# Editing a helical minibinder against FabR

An arginine at the edge of a partly hydrophobic patch marks this site on FabR, a bacterial HTH-type transcriptional repressor. In the starting model, it meets an 88-residue minibinder through both a salt bridge and a hydrogen bond to the binder's backbone.

Target sequence: MRAAAEILDEGGSEDAVTLRAVARRIGIAAPSIYRHFTDRDQILLAVVREAFAELKGRIEAELAEMDEPDARLRSVCTTYLDFALERPKRYRILFGGVWNAARAAENPEMTPAAEQIGQDVFALLAQAVQDCADAGLSRSTSAFSDATALWAGLHGLAELRPAAPMFPWPDGVLAVLVDRLALLD

Starting binder: MSEEFREDFLELLSQYVQAAFEGDYPDANEIFEDIIELLADEAIRTGNDLVIELLVLFLEAEDSIKSEEDVRELAEDAEEIIEELAQQ

Predicted starting complex, target first:
Amino acid sequence: MRAAAEILDEGGSEDAVTLRAVARRIGIAAPSIYRHFTDRDQILLAVVREAFAELKGRIEAELAEMDEPDARLRSVCTTYLDFALERPKRYRILFGGVWNAARAAENPEMTPAAEQIGQDVFALLAQAVQDCADAGLSRSTSAFSDATALWAGLHGLAELRPAAPMFPWPDGVLAVLVDRLALLD
Amino acid sequence: MSEEFREDFLELLSQYVQAAFEGDYPDANEIFEDIIELLADEAIRTGNDLVIELLVLFLEAEDSIKSEEDVRELAEDAEEIIEELAQQ
Repeated sequence: MRAAAEILDEGGSEDAVTLRAVARRIGIAAPSIYRHFTDRDQILLAVVREAFAELKGRIEAELAEMDEPDARLRSVCTTYLDFALERPKRYRILFGGVWNAARAAENPEMTPAAEQIGQDVFALLAQAVQDCADAGLSRSTSAFSDATALWAGLHGLAELRPAAPMFPWPDGVLAVLVDRLALLD
Repeated sequence: MSEEFREDFLELLSQYVQAAFEGDYPDANEIFEDIIELLADEAIRTGNDLVIELLVLFLEAEDSIKSEEDVRELAEDAEEIIEELAQQ
């Protein structure tokens, strides 16, 4: 805003303003900060829930049209990366460190909700790996461990490809990640 | 974008910048939290990508504002996004 920039340039006596700021900061530090932190975390949790609901809904819609375990696993992974590409700011809220689970953990009432929000989406990935193993298509003996590794790889692609657009990314890099980390034959 | 949301955001942004430059840090911090709340509520209401971009901008700036220059840069970045949103 023009007015805001002009006010910044026209700042008055900084010594006098600084002294008033210190006095006011001392007077409202503890109760005000505590109240706003709690309300903010609850609102941010609602935003996180909505972003996860969109990702979960996209995955579930794709899975409703598929029966083959390996096709289902690949679809979960492509849908995840498509979400990251199409909704980059929502992706950052979920996985990019913008949402700070440590701040939520300072409010014990929020900690179980924060942990549950991502668990439903992760469970879809882990079940897809397990289904491949049950069908003899994957050598996985721990769907949780292998889905965790696969998720870390998907996150790495979601962050690295936009950050390094000049790198000559192989066309099949996603398929390589899925095959190796989900131990597909 | 509702005109009410745009007016409320720009008013809060102007108030934030003024408080920060006057050195009234308790007021500036309170207004910053009000901005985050307004943006989060609008993001939930509309799902608009540019509103979410504004929210991310302020969340990322929260721990990195150290100077008047940082405040100026945040305000300029926010105004760019608001102008783009107004064109939708």

All structures and outcomes here come from computation, and none has been confirmed by experiment. Each mutant is built on, and compared with, the best design so far. Edits always refer to the binder.

## E33D/D49A/E79R

E33, in binder helix 2, lies against target H36 and pairs with target R40. D49, in helix 3, pairs with target R87 and R90, while E79, in helix 4, has no lasting contact. The mutant is predicted to bind more weakly and cannot be placed reliably. Shortening one acid and removing another may cost salt bridges.

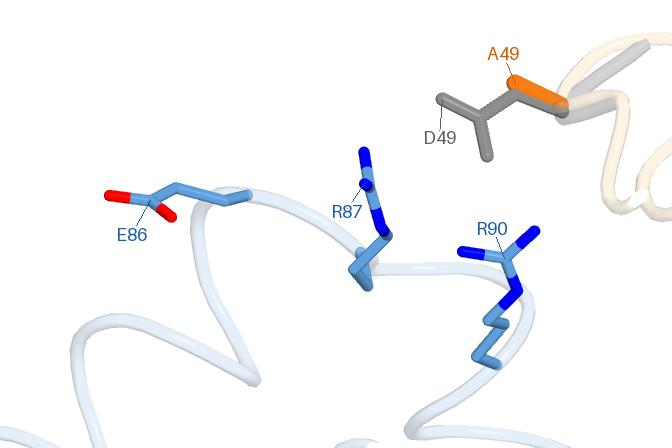
D49A overlaid on the earlier pose near target R87 and R90, with the old side chain gray, the new one orange and target residues blue. Throughout, dashed lines are the polar contacts of just the one model drawn; the discussion ignores those that don't recur across predictions.

## E33L/D41A

Leucine replaces the acid beside target H36 and R40, and alanine replaces D41, which grazes target I43. Together they are predicted to be deleterious. The binding position becomes uncertain, perhaps because leucine cannot pair with arginine.

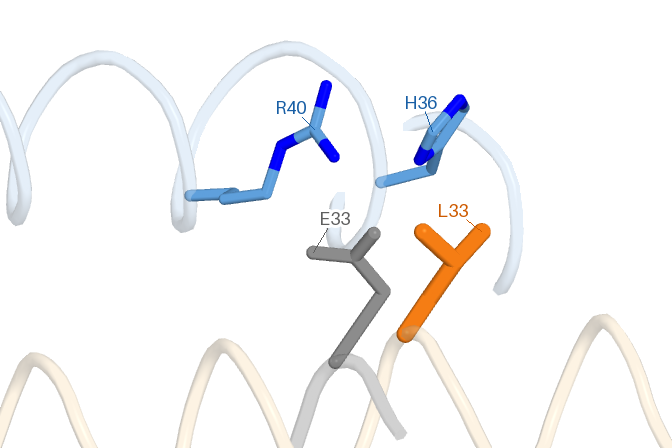
E33L beside target H36 and R40.

## I36L/L39A

In helix 2, I36 rests against target R40, whereas L39 makes no consistent contact. By the model, this mutant is less likely to bind. No dependable arrangement emerges, and either altered interface shape or poorer internal packing could be responsible.

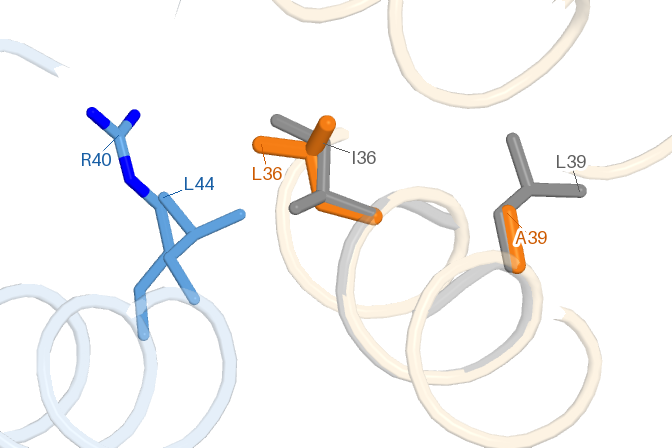
I36L/L39A overlaid on the earlier pose near target R40 and L44.

## D24I/L59E

D24 is a loop residue with no regular partner, and L59, in helix 3, contacts target L44 and V98. Weaker binding is predicted, with no well-defined complex. A charge facing these hydrophobic residues is a plausible cause, though it is not tested alone.

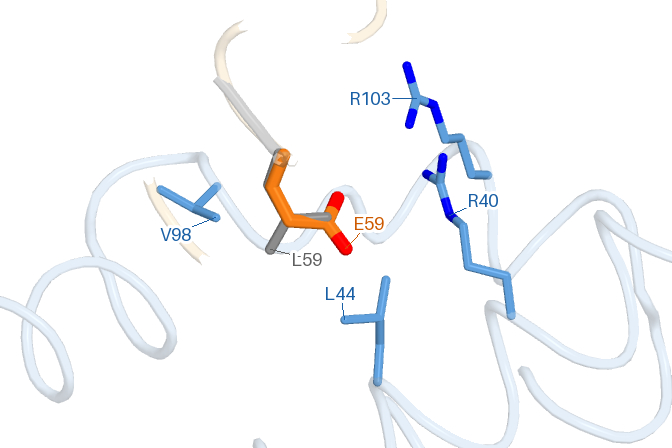
L59E overlaid on the earlier pose near target L44 and V98.

## E33K

This edit reverses the charge next to target H36 and R40. It is predicted to be deleterious, and the model finds no convincing placement. Lysine would likely repel the arginine that glutamate attracts.

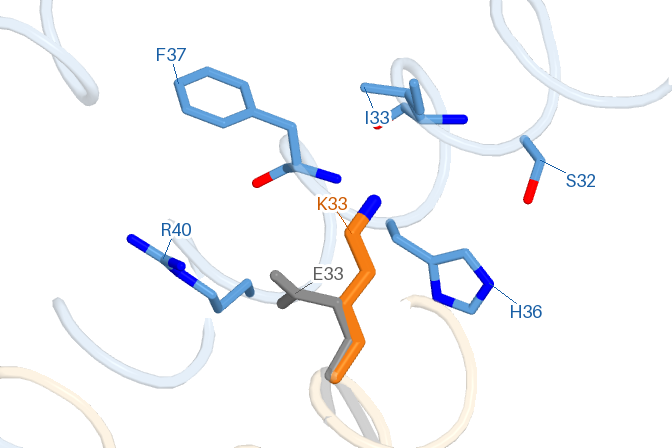
E33K overlaid on the earlier pose near target H36 and R40.

## E37R

E37, in helix 2, leans on target I43. Arginine here makes binding less likely, by the model. With the resulting orientation unresolved, the contacts offer no explanation.

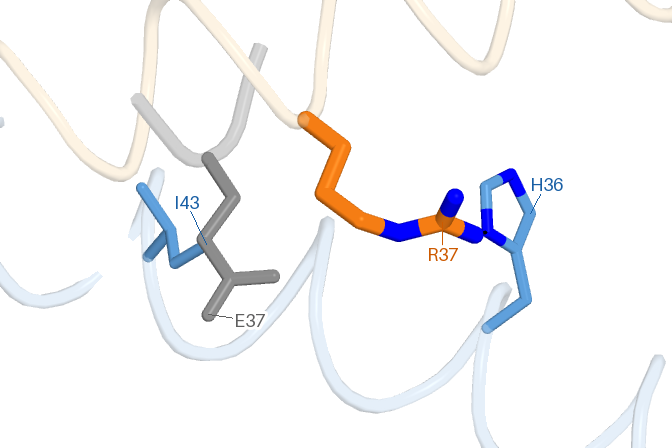
E37R near target H36 and I43.

## E33A/E60V

E33 loses its carboxylate beside target H36 and R40, as does E60, in helix 3, which pairs with target R92 and touches V98. The mutant is predicted to bind more weakly. Its placement is unreliable, plausibly because neither replacement can form a salt bridge.

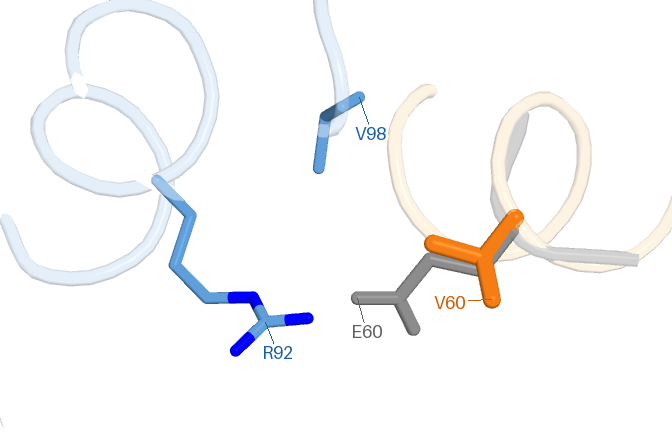
E60V overlaid on the earlier pose near target R92 and V98.

## E37R/D49E/V56I

E37 contacts target I43, D49 pairs with target R87 and R90, and V56, in helix 3, meets target K89 and I93. The combination is predicted to be strongly beneficial and becomes the best design so far.

The binder shifts. E49 keeps the salt bridge to target R90, lies along R87 and K89, and hydrogen-bonds to the backbone of K89 and R90. I56 contacts target K89, R92 and V98, while R37 only brushes target D39 and I43. Binder E53 also gains a salt bridge to target K89. Glutamate's longer reach and isoleucine's extra bulk may improve the fit, especially as E37R alone scores unfavorably, but neither edit is isolated.

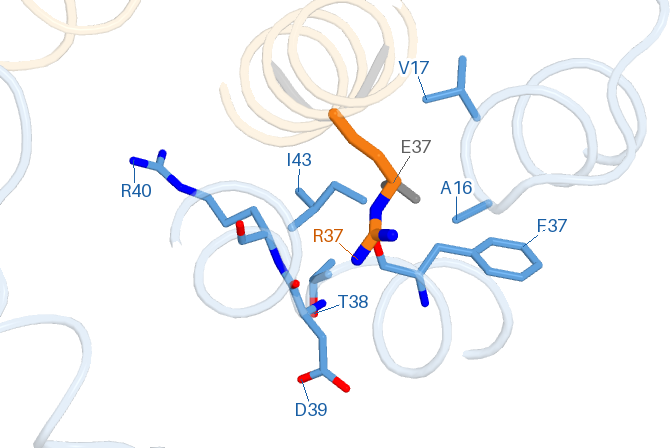
E37R near target D39 and I43, with the old binder overlaid on the new pose.

## I52Y

I52, in helix 3, sits against target K89 and R90. With tyrosine, the binder is predicted to bind much more tightly, and the edit is carried forward.

Y52 spans target V47, R90 and I93, and binder I56 now reaches I93 too. The ring probably fills the space between the hydrophobic patch and the arginine. This appears to outweigh the loss of the E53 salt bridge and of contacts from binder A40 and L55 to target I43 and L44, respectively.

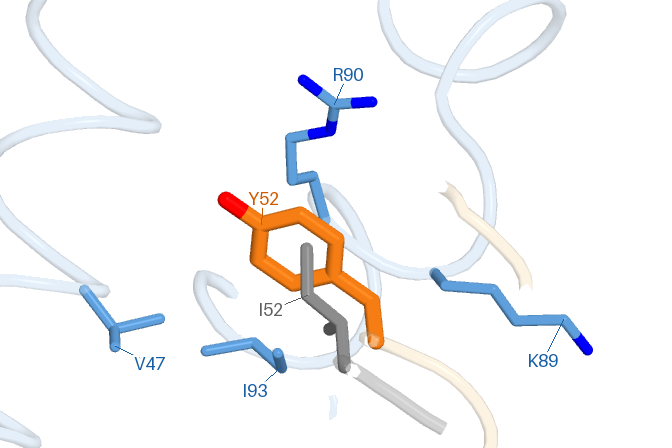
I52Y among target V47, K89, R90 and I93.

## N29D/L59F

N29, in helix 2, has no stable contact, and L59 touches target L44 and V98. Tighter binding is predicted, making this the best design so far.

In a shifted pose, D29 forms a backbone hydrogen bond with target R40, and F59 retains target L44 but not V98. Binder F32 gains target R40 and binder I36 gains target I43, while binder I44 leaves target A46. Better seating of helix 2 may explain the gain, which belongs to the pair.

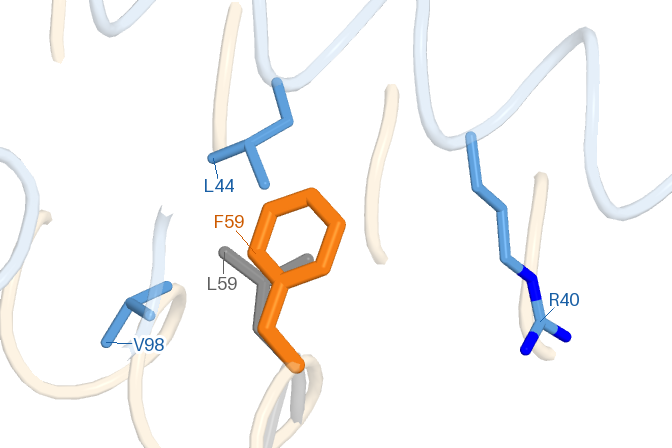
L59F near target R40, L44 and V98, with the old binder overlaid on the new pose.

## E68N/E79R

Neither of these helix 4 glutamates engages the target consistently. The edits are predicted to be neutral and are not kept. Although the pose shifts, the replacements also lack partners, which probably explains the unchanged outcome.

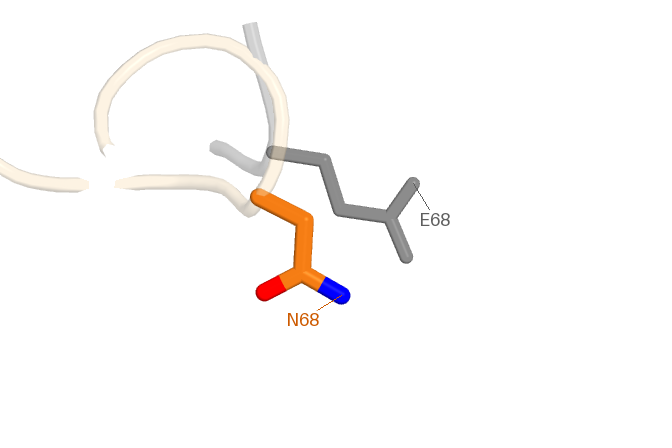
E68N, with the old binder overlaid on the new pose and no target residue close enough to draw.

## R37N/E60K/E68Q

R37 now rests on target I43, E60 pairs with target R92, and E68 has no partner. By the model, the mutant is far less likely to bind. As the binder shifts, N37 touches target F37 and I43 and hydrogen-bonds to the F37 backbone, while Q68 remains unengaged. K60 places a positive charge near target R92, a likely source of repulsion.

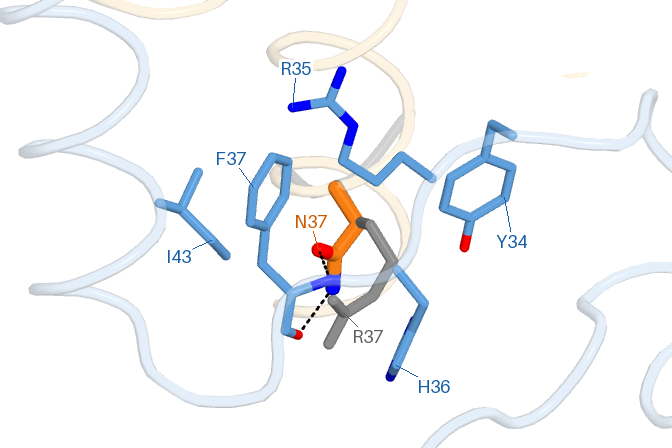
R37N near target F37 and I43, with the old binder overlaid on the new pose.

## S14Q/E49Y

S14, in helix 1, makes no lasting contact, whereas E49 engages target R87, K89 and R90. The pair is predicted to be strongly deleterious. The binder adopts a different pose, with Q14 unengaged and Y49 just skimming target R90. Losing the carboxylate's salt bridge and backbone hydrogen bond is the likeliest cause.

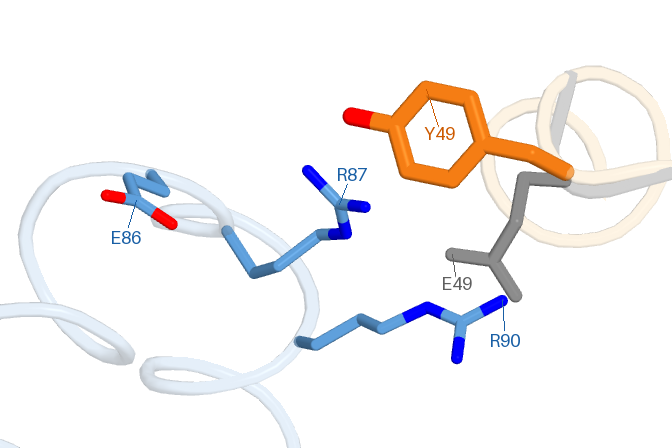
E49Y near target R87 and R90, with the old binder overlaid on the new pose.

## E49S/E68R/R72F

Serine replaces the glutamate held by target R87, K89 and R90, alongside edits at two helix 4 positions without partners. Predicted binding is much weaker.

S49 scarcely reaches target K89, and R68 and F72 find no contacts. In the shifted pose, binder D24 pairs with target R24, Y52 trades target V47 for K89, and D29 loses its hydrogen bond. Serine, short and uncharged, probably cannot hold this end of the interface.

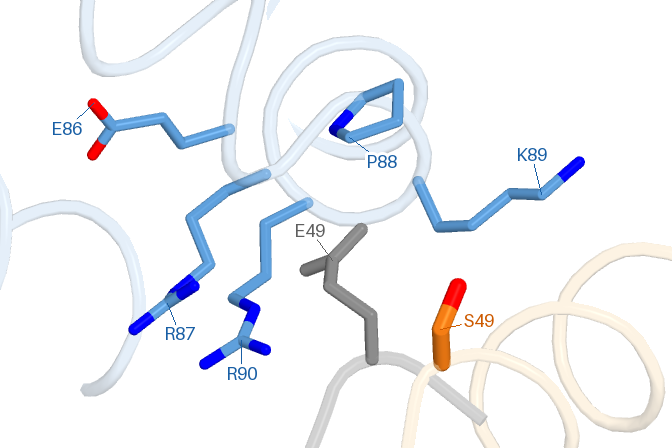
E49S near target R87, K89 and R90.

## E60L

This edit alone removes the acid paired with target R92. It is predicted to be strongly deleterious. The binder shifts, L60 meets target V98, and binder E33 gains contact with target R40. Evidently the added packing does not make up for the lost salt bridge.

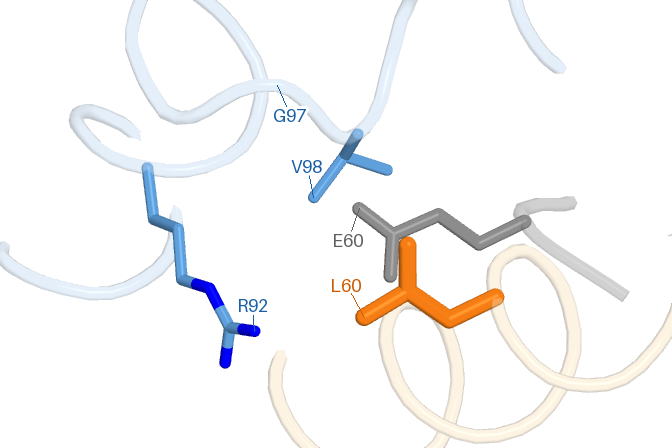
E60L near target R92 and V98.

## E60K/K66N

E60 pairs with target R92, and K66, in a loop, lightly touches target E14 and V17. The model rates this mutant less likely to bind. N66 settles against target T18, while K60 again brings like charges together at target R92, consistent with a preference for an acid here.

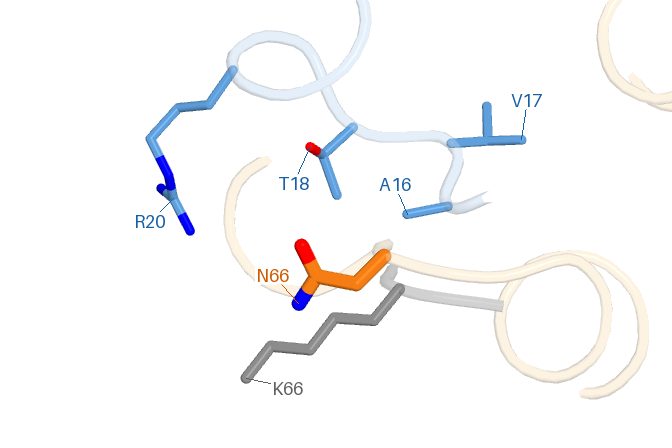
K66N near target V17 and T18.

## E30W/E33D/E60L

E30, in helix 2, grazes target R35. E33 now hydrogen-bonds to target H36 and lies against the like-charged D39, and E60 pairs with target R92. The mutant is predicted to bind far more weakly and has no trustworthy placement. E60L is costly by itself, so the effects of the other edits remain unknown.

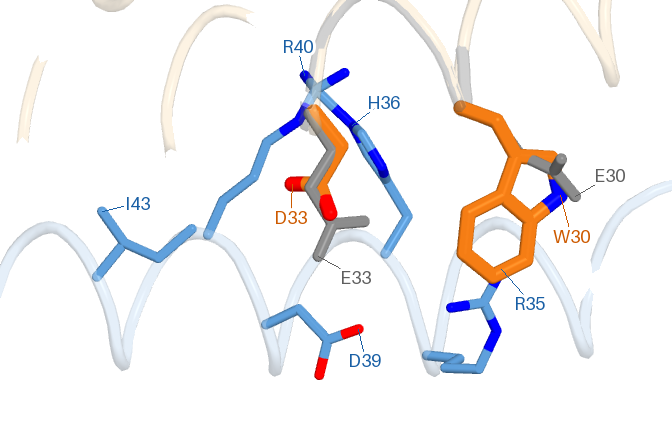
E30W/E33D overlaid on the earlier pose near target R35, H36 and D39.

## The design carrying N29D/E37R/D49E/I52Y/V56I/L59F

The best design overall has a confidently modelled interface and is predicted to bind far more tightly than the start.

Final binder: MSEEFREDFLELLSQYVQAAFEGDYPDADEIFEDIIRLLADEAIRTGNELVYELLILFFEAEDSIKSEEDVRELAEDAEEIIEELAQQ

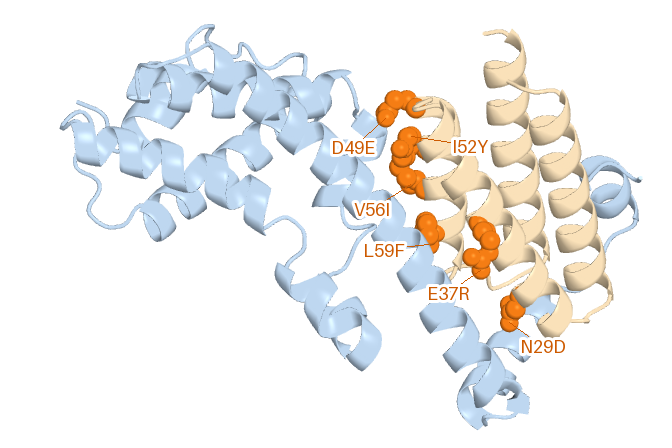
The whole final complex, with the target pale blue, the binder pale orange and side chains that differ from the start as orange spheres.

Against FabR, the predictions favor a hydrophobic core bordered by acids, presented by binder helices 2 and 3. Tyrosine at binder position 52, against target V47, R90 and I93, is the clearest individual gain. Isoleucine at 56 and phenylalanine at 59 extend this core over target V98 and L44, although each is supported only in combination, as are D29 and R37. Binder I36 and I44 cover target I43 and V47.

At the rim, the predictions favor glutamate at binder position 49, reaching target R90 and the backbone of K89, and at 60, pairing with target R92. Binder E62 and D63 add untested salt bridges to target R40 and R103. E33, beside target H36, is best retained, since every mutant replacing it fares worse. The modelled outcomes argue against uncharged residues at binder positions 49 and 60, lysine at 33 or 60 and, more tentatively, an acid at 59.